# Reshaping a minibinder against a putative bacterial endonuclease

The starting design was a 73-residue minibinder that laid two helices against a putative bacterial endonuclease.

Target sequence: MDSLSADRTRVSRVWYIYILRCRDNSLYTGITTDPARRLAEHNSGTRGARYTRSRRPANLVYIEQTSSRSNASRREAAIKKMTAPAKQKLIESFSTSCHEMIHRLIETV

Starting binder: PSAREREEARLFKKYAKVGEKMIAELRAMGIGPAVIQAKLDEFYAYLEKQPGVTPANIAEIRRLHAAELAKNQ

Co-folded model of the target and the binder:
């Protein structure tokens, strides 16, 4: 029997876990509530990470969302522990999935 | 209308619909508006290279998709 009062959570903020590919082909993993602002900071502002500022441009190559900072932090840590080939497979599966969807829609609409 | 004008209208309707469906499918995957916008921008770059797609029509398509993204936020 579930609690009846749990539906009134005040934590509704969407969190994102993302991977950037930098100019030197290295990968950067982070979390944010505002990917558009954060990507701009990585590429043109003074508030980006030191790692990415020295390696601009950095392009978004993977993103996923979750419902809490706690989940985002756990996922970020898990991705950071991945080997480079494992991260590349994750990136390739996301890129392939999005590209296939776009081409399917062009062909069927 | 000329044959050229009819084809441009057809492609406008087609590509406006493609972007609308991209938004819907990415939302169904749990992807938020910032990433959806990034994918739409890739799509618009593809459109710039397609015959029969005018810059004015791409601008209008962008406006339609911005309005669609705003509906749920």

The binder's first helix ran along the target's Met101, Ile102, Leu105, Ile106 and Val109, and its Glu25 formed a salt bridge with target Arg104. The connecting loop hydrogen-bonded to target Gln65, while the second helix touched target Pro35, Ile63, Phe94 and Cys98.

All structures and binding outcomes here were computed, not measured. Each variant was built on the running best, initially this design, and only swaps that improved on it were carried forward.

## 1. Binder position 34

With glycine in place of Ala34, the prediction came out level with the running best. Removing the methyl group ended steady contact with target Pro35 and Ala36, suggesting that this packing contributed little.

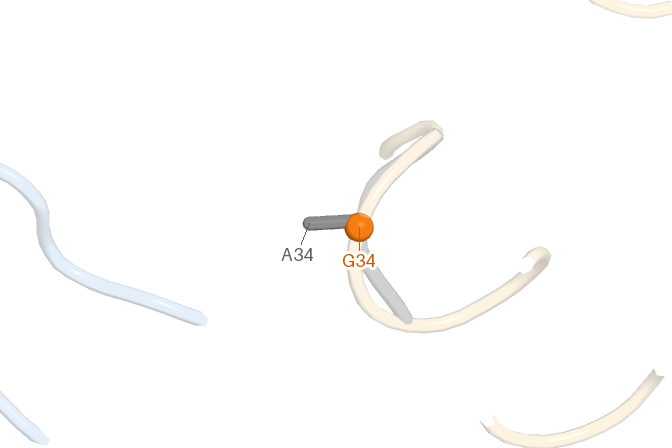
Glycine (orange) in place of Ala34 (gray), with no target residue (otherwise blue) near enough to draw. Dashes in these pictures mark polar contacts in a single prediction; the description keeps to bonds found in a majority of the models.

## 2. Binder positions 21 and 35

For glycine in place of Lys21 and lysine in place of Val35, the computed verdict was unfavorable. Lys21 had rested on target Leu105 and Val109, and Val35 on target Ile63. The variant could not be placed reliably, and either swap might have spoiled nonpolar packing.

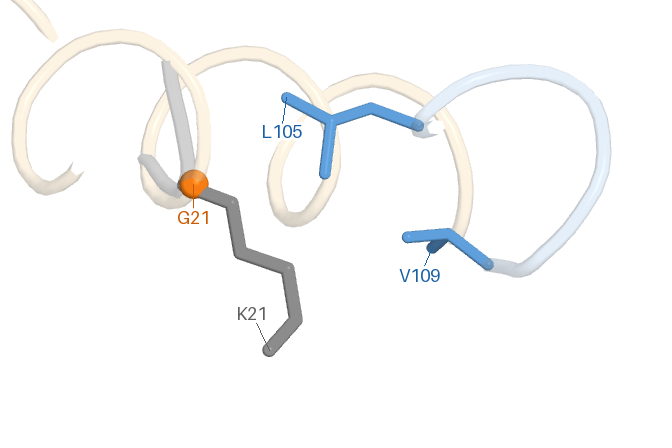
Glycine in place of Lys21, overlaid on the earlier pose beside target Leu105 and Val109.

## 3. Binder position 18

With glutamate in place of Val18, predicted binding was compromised. Valine had nestled among target Leu105, Ile106 and Val109. No dependable pose emerged for glutamate, plausibly because burying a charge among hydrocarbon side chains is costly.

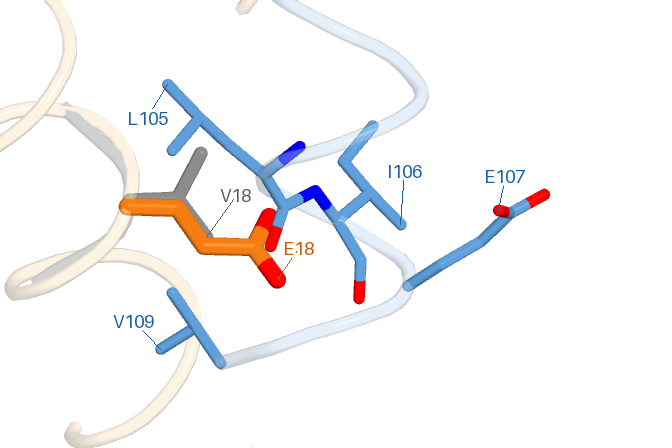
Glutamate in place of Val18, overlaid on the earlier pose beside target Leu105, Ile106, Glu107 and Val109.

## 4. Binder position 42

The variant with histidine in place of Glu42 was predicted to engage the target more strongly, and became the running best. Glutamate had lacked a steady partner, whereas histidine lay against target Thr96 and Cys98.

The binder also shifted. Its Lys39 gained hydrogen bonds to the target backbone at Phe94 and Ser97, and its Val35 reached target Val61, although its Lys14, Glu25 and Phe43 lost packing. Both the new contact and the repositioning may have helped.

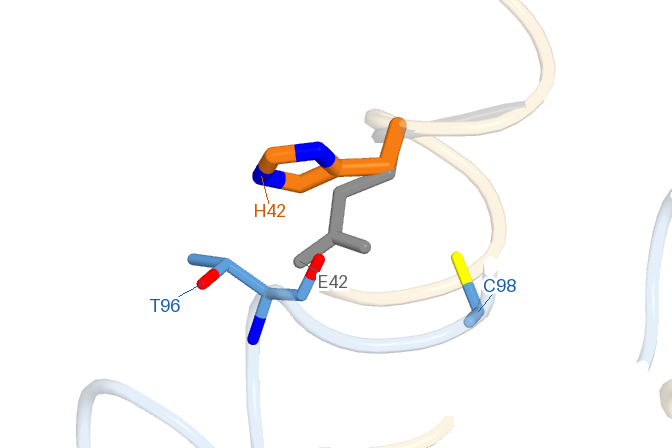
Histidine in place of Glu42, with target Thr96 and Cys98.

## 5. Binder position 14

The modelled outcome for leucine in place of Lys14 was a gain, and the swap was carried forward. Lysine had touched target Ile106 and hydrogen-bonded to its backbone; leucine instead met target Val109.

As the pose moved, the backbones of binder Gly30 and Gly32 hydrogen-bonded to target Gln65, and binder Glu25 regained target Met101, while binder Ile31 and Val35 gave up some packing. This rearrangement may have mattered more than leucine's own contact.

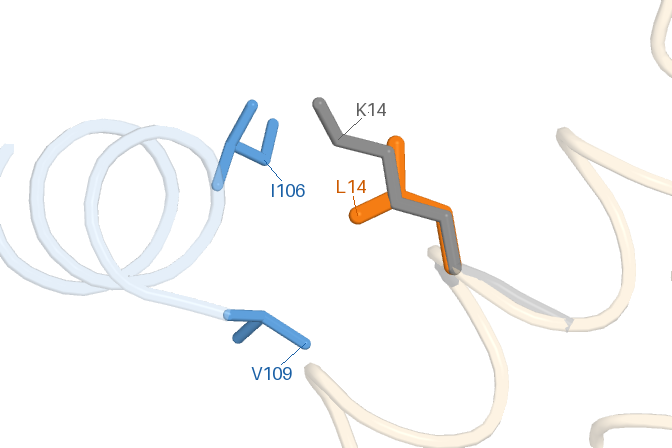
Leucine in place of Lys14, with target Ile106 and Val109.

## 6. Binder position 38

With glutamine in place of Ala38, the binder was expected to grip far more loosely than the running best. Alanine had sat against target Phe94, but glutamine only grazed target Asn59 and Leu60. The binder shifted and lost both loop hydrogen bonds to target Gln65, suggesting that the longer side chain did not fit.

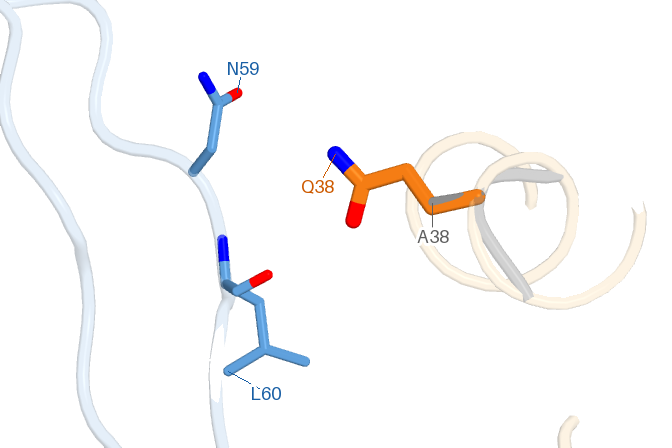
Glutamine in place of Ala38, with target Asn59 and Leu60.

## 7. Binder positions 34 and 38

Leucine in place of Ala34 with isoleucine in place of Ala38 came out far behind in the prediction. Both reached target Leu60, but position 34 left target Tyr16, and binder Lys39 lost a hydrogen bond to target Ser97. Added bulk at either site may have disturbed the helix's seating.

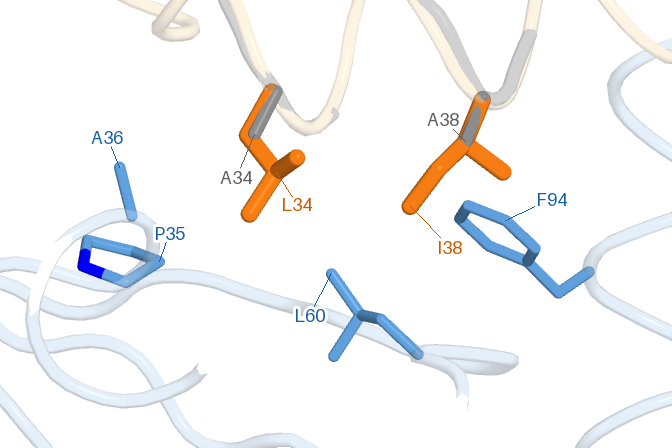
Leucine in place of Ala34 and isoleucine in place of Ala38, with target Pro35, Ala36, Leu60 and Phe94.

## 8. Binder position 21

For glutamate in place of Lys21, the computed verdict was strongly unfavorable, and the pose was uncertain. Lysine had lain across target Leu105 and Val109. Its long hydrocarbon stem probably suited that surface better than a shorter, negatively charged side chain.

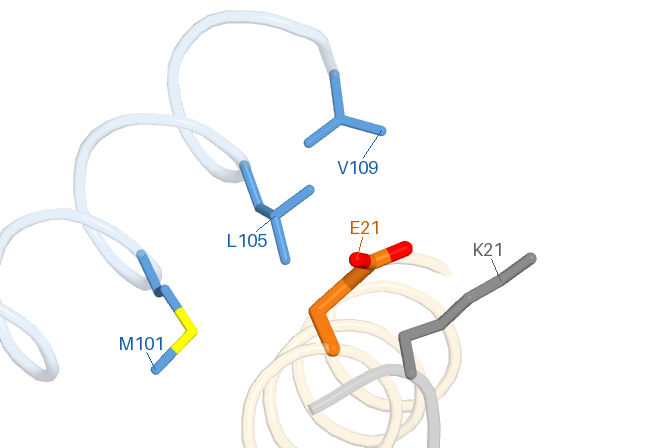
Glutamate in place of Lys21, with target Met101, Leu105 and Val109.

## 9. Binder positions 22 and 42

With tryptophan in place of Met22 and serine in place of His42, predicted binding was severely compromised. Tryptophan traded target Ile102 for Cys98. Serine merely brushed target Cys98, whereas histidine had covered it along with Phe94 and Ser95. Binder Glu25 and Leu26 also left target Met101. Crowding by tryptophan, lost packing at serine, or both could have been responsible.

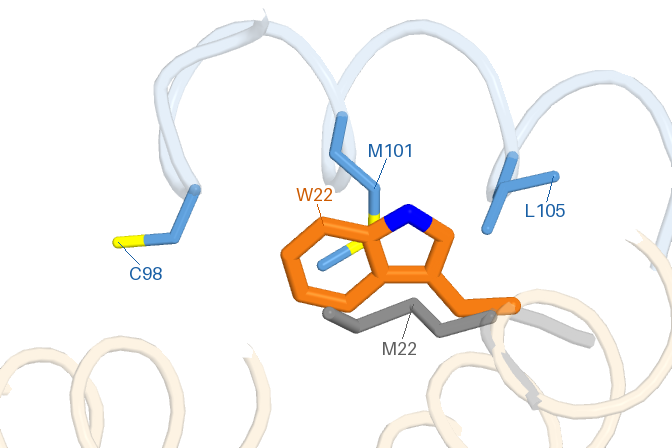
Tryptophan in place of Met22, with target Cys98, Met101 and Leu105.

## 10. Binder position 15

The variant with methionine in place of Tyr15 was modelled as engaging far less strongly than the running best. Tyrosine had leaned on target Ile106, and no trustworthy placement emerged without it. Its rigid ring may have supplied support that flexible methionine could not.

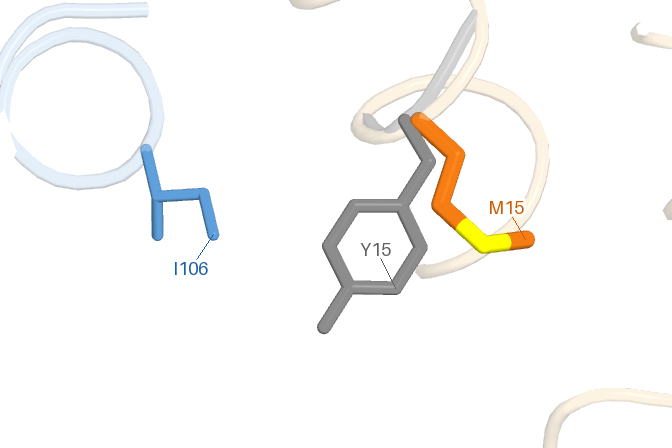
Methionine in place of Tyr15, overlaid on the earlier pose beside target Ile106.

## 11. Binder position 26

The predicted outcome for phenylalanine in place of Leu26 was a large loss. Both side chains touched target Met101, so the contacts did not explain the difference.

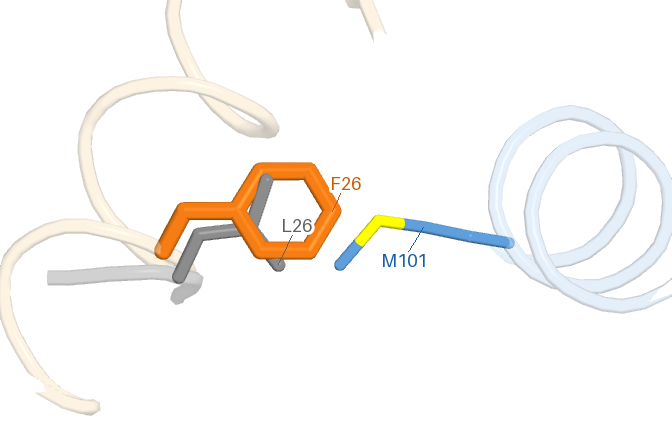
Phenylalanine in place of Leu26, with target Met101.

## 12. Binder positions 31 and 39

With lysine in place of Ile31 and valine in place of Lys39, the binder was expected to grip far more tightly, and both swaps entered the running best. Position 31 still only skimmed target Gln65. Valine kept the packing against target Phe94 and Cys98 but lacked the hydrogen bond to Ser97. A compact nonpolar group may have suited that patch, but neither swap could be credited alone.

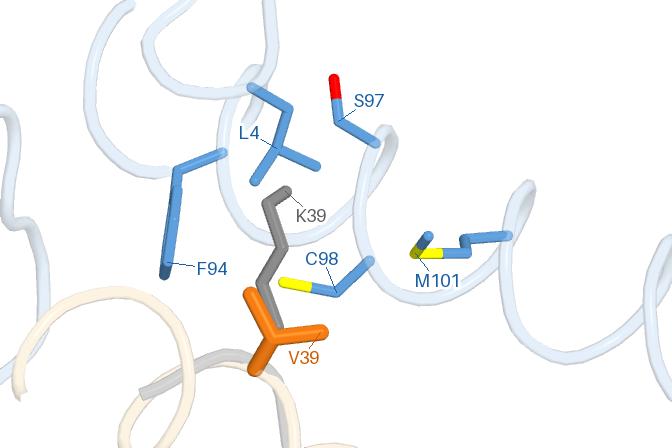
Valine in place of Lys39, with target Leu4, Phe94, Ser97, Cys98 and Met101.

## 13. Binder position 29

Serine in place of Met29 came out about level with the running best in the calculation. Neither residue held a steady target contact, which probably explained the tolerance.

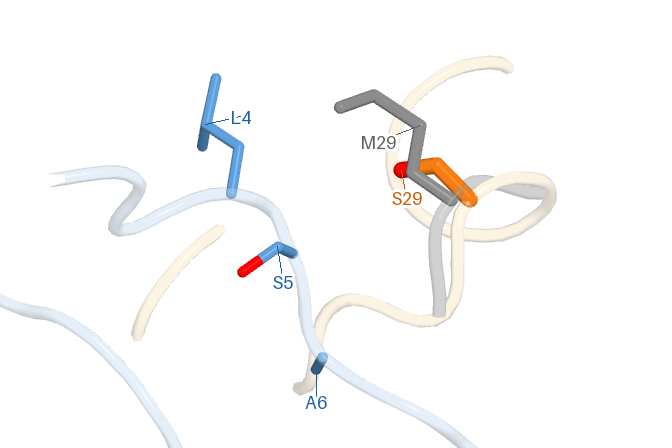
Serine in place of Met29, with target Leu4, Ser5 and Ala6.

## 14. Binder position 31

For tyrosine in place of Lys31, the predicted verdict was unfavorable. Tyrosine made fuller contact with target Gln65 than lysine had, so lost packing was an unlikely cause. Lysine's positive charge may have mattered more.

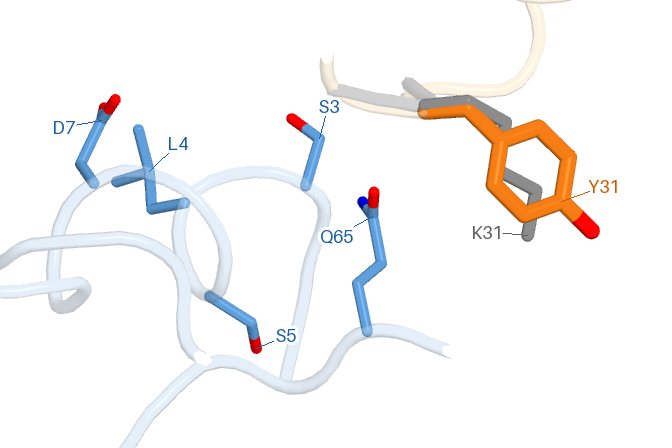
Tyrosine in place of Lys31, with target Ser3, Leu4, Ser5, Asp7 and Gln65.

## 15. Binder position 42

With glutamine in place of His42, computed binding was essentially untouched. Glutamine retained target Phe94 and Cys98 but not Ser95. That apparently sufficed, even though binder Glu25 and Ala38 lost some packing.

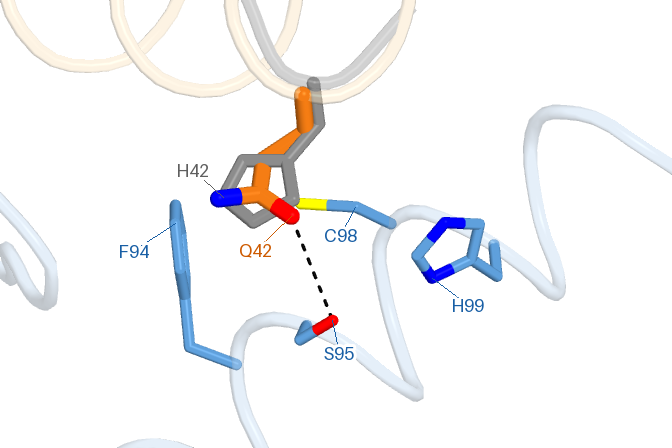
Glutamine in place of His42, with target Phe94, Ser95, Cys98 and His99.

## 16. Binder position 14

The variant with serine in place of Leu14 was predicted to engage about as strongly as the running best. Serine scarcely reached target Val109, and binder Val39 left target Phe94. A new hydrogen bond from binder Lys21 to target Thr108 may have compensated.

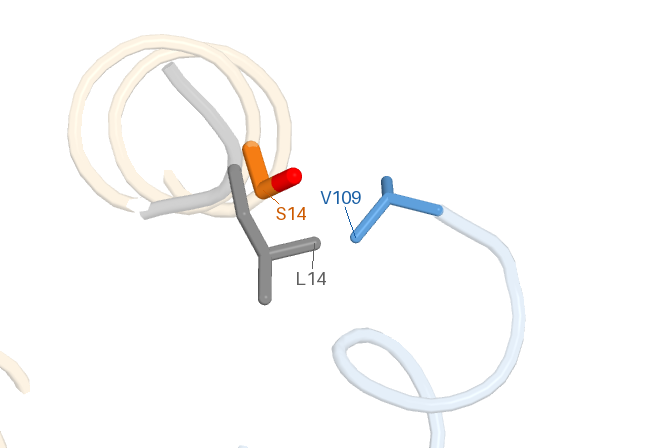
Serine in place of Leu14, with target Val109.

## 17. Binder position 31

The modelled outcome for histidine in place of Lys31 was a loss. Both only grazed target Gln65, leaving the result unexplained by contacts. Histidine is mostly uncharged at neutral pH, so a longer-range attraction, perhaps to target Asp7, might have been lost.

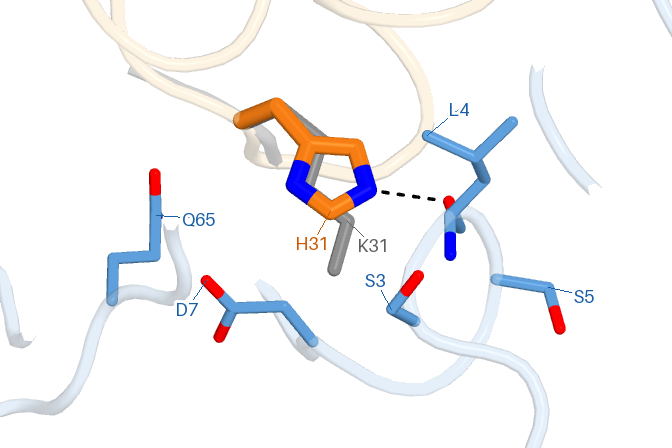
Histidine in place of Lys31, with target Ser3, Leu4, Ser5, Asp7 and Gln65.

## 18. Binder positions 31 and 42

With isoleucine in place of Lys31 and glutamine in place of His42, the expected grip was looser. Isoleucine, like lysine, hardly met target Gln65, while glutamine kept target Phe94 and Cys98 and hydrogen-bonded to Ser95. Because glutamine alone had been neutral, losing lysine was the likelier cause.

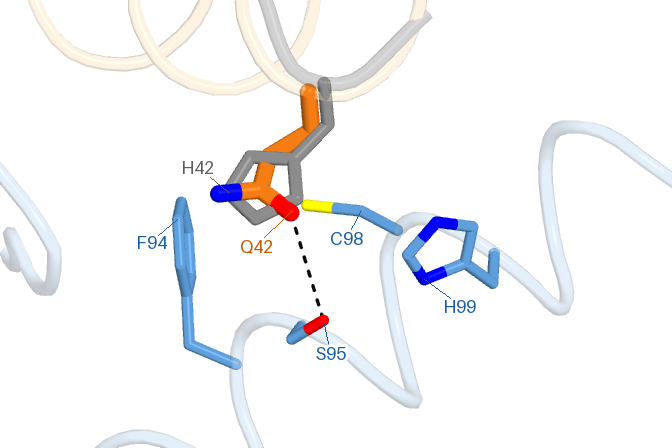
Glutamine in place of His42, with target Phe94, Ser95, Cys98 and His99.

## 19. Binder positions 14 and 21

Lysine in place of Leu14 with leucine in place of Lys21 was predicted to come out level. Lys14 touched target Val109 and hydrogen-bonded to the backbone there and at Ile106. Leu21 kept only target Leu105, and binder Val39 left target Phe94. Gains and losses may have cancelled.

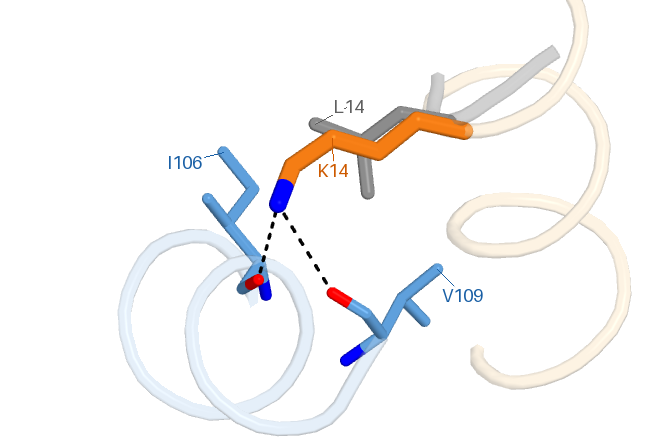
Lysine in place of Leu14, with target Ile106 and Val109.

## What the target wanted from a binder

Variant 12 was the overall best, with predicted binding far better than the start and a confidently modelled interface. It carried Leu14, Lys31, Val39 and His42.

Final binder: PSAREREEARLFKLYAKVGEKMIAELRAMGKGPAVIQAVLDHFYAYLEKQPGVTPANIAEIRRLHAAELAKNQ

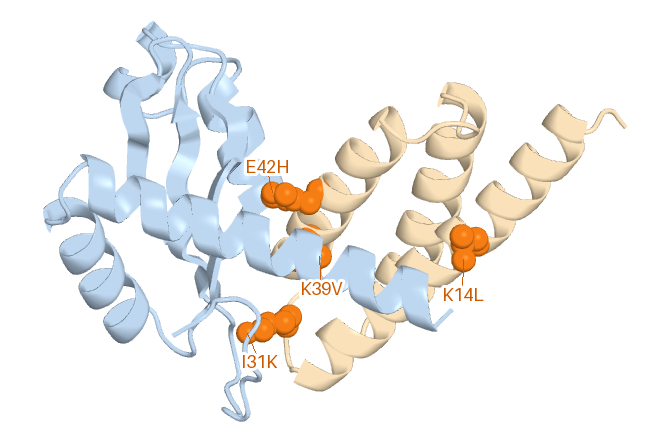
The final complex, with the target pale blue, the binder pale orange and side chains that differ from the start as orange spheres.

On the binder's first helix, the predictions favored nonpolar packing against the target's Met101 to Val109 stretch. The binder supplied it through aromatic Tyr15, compact Val18, the hydrocarbon stem of Lys21, Met22 and Leu26, with Glu25 adding a salt bridge to target Arg104. Binder positions 14 and 29 were more forgiving.

In the binder's loop, the favored arrangement combined lysine at 31 with backbone hydrogen bonds from Gly30 and Gly32 to target Gln65. On the second helix, it had small residues at 34 and 38, with valine at 39 and histidine or glutamine at 42 covering target Phe94 and Cys98, although valine's own contribution was never isolated.

The predictions disfavored glutamate at binder positions 18 and 21, methionine at 15, phenylalanine at 26, tyrosine or histidine at 31, and extra bulk at 38.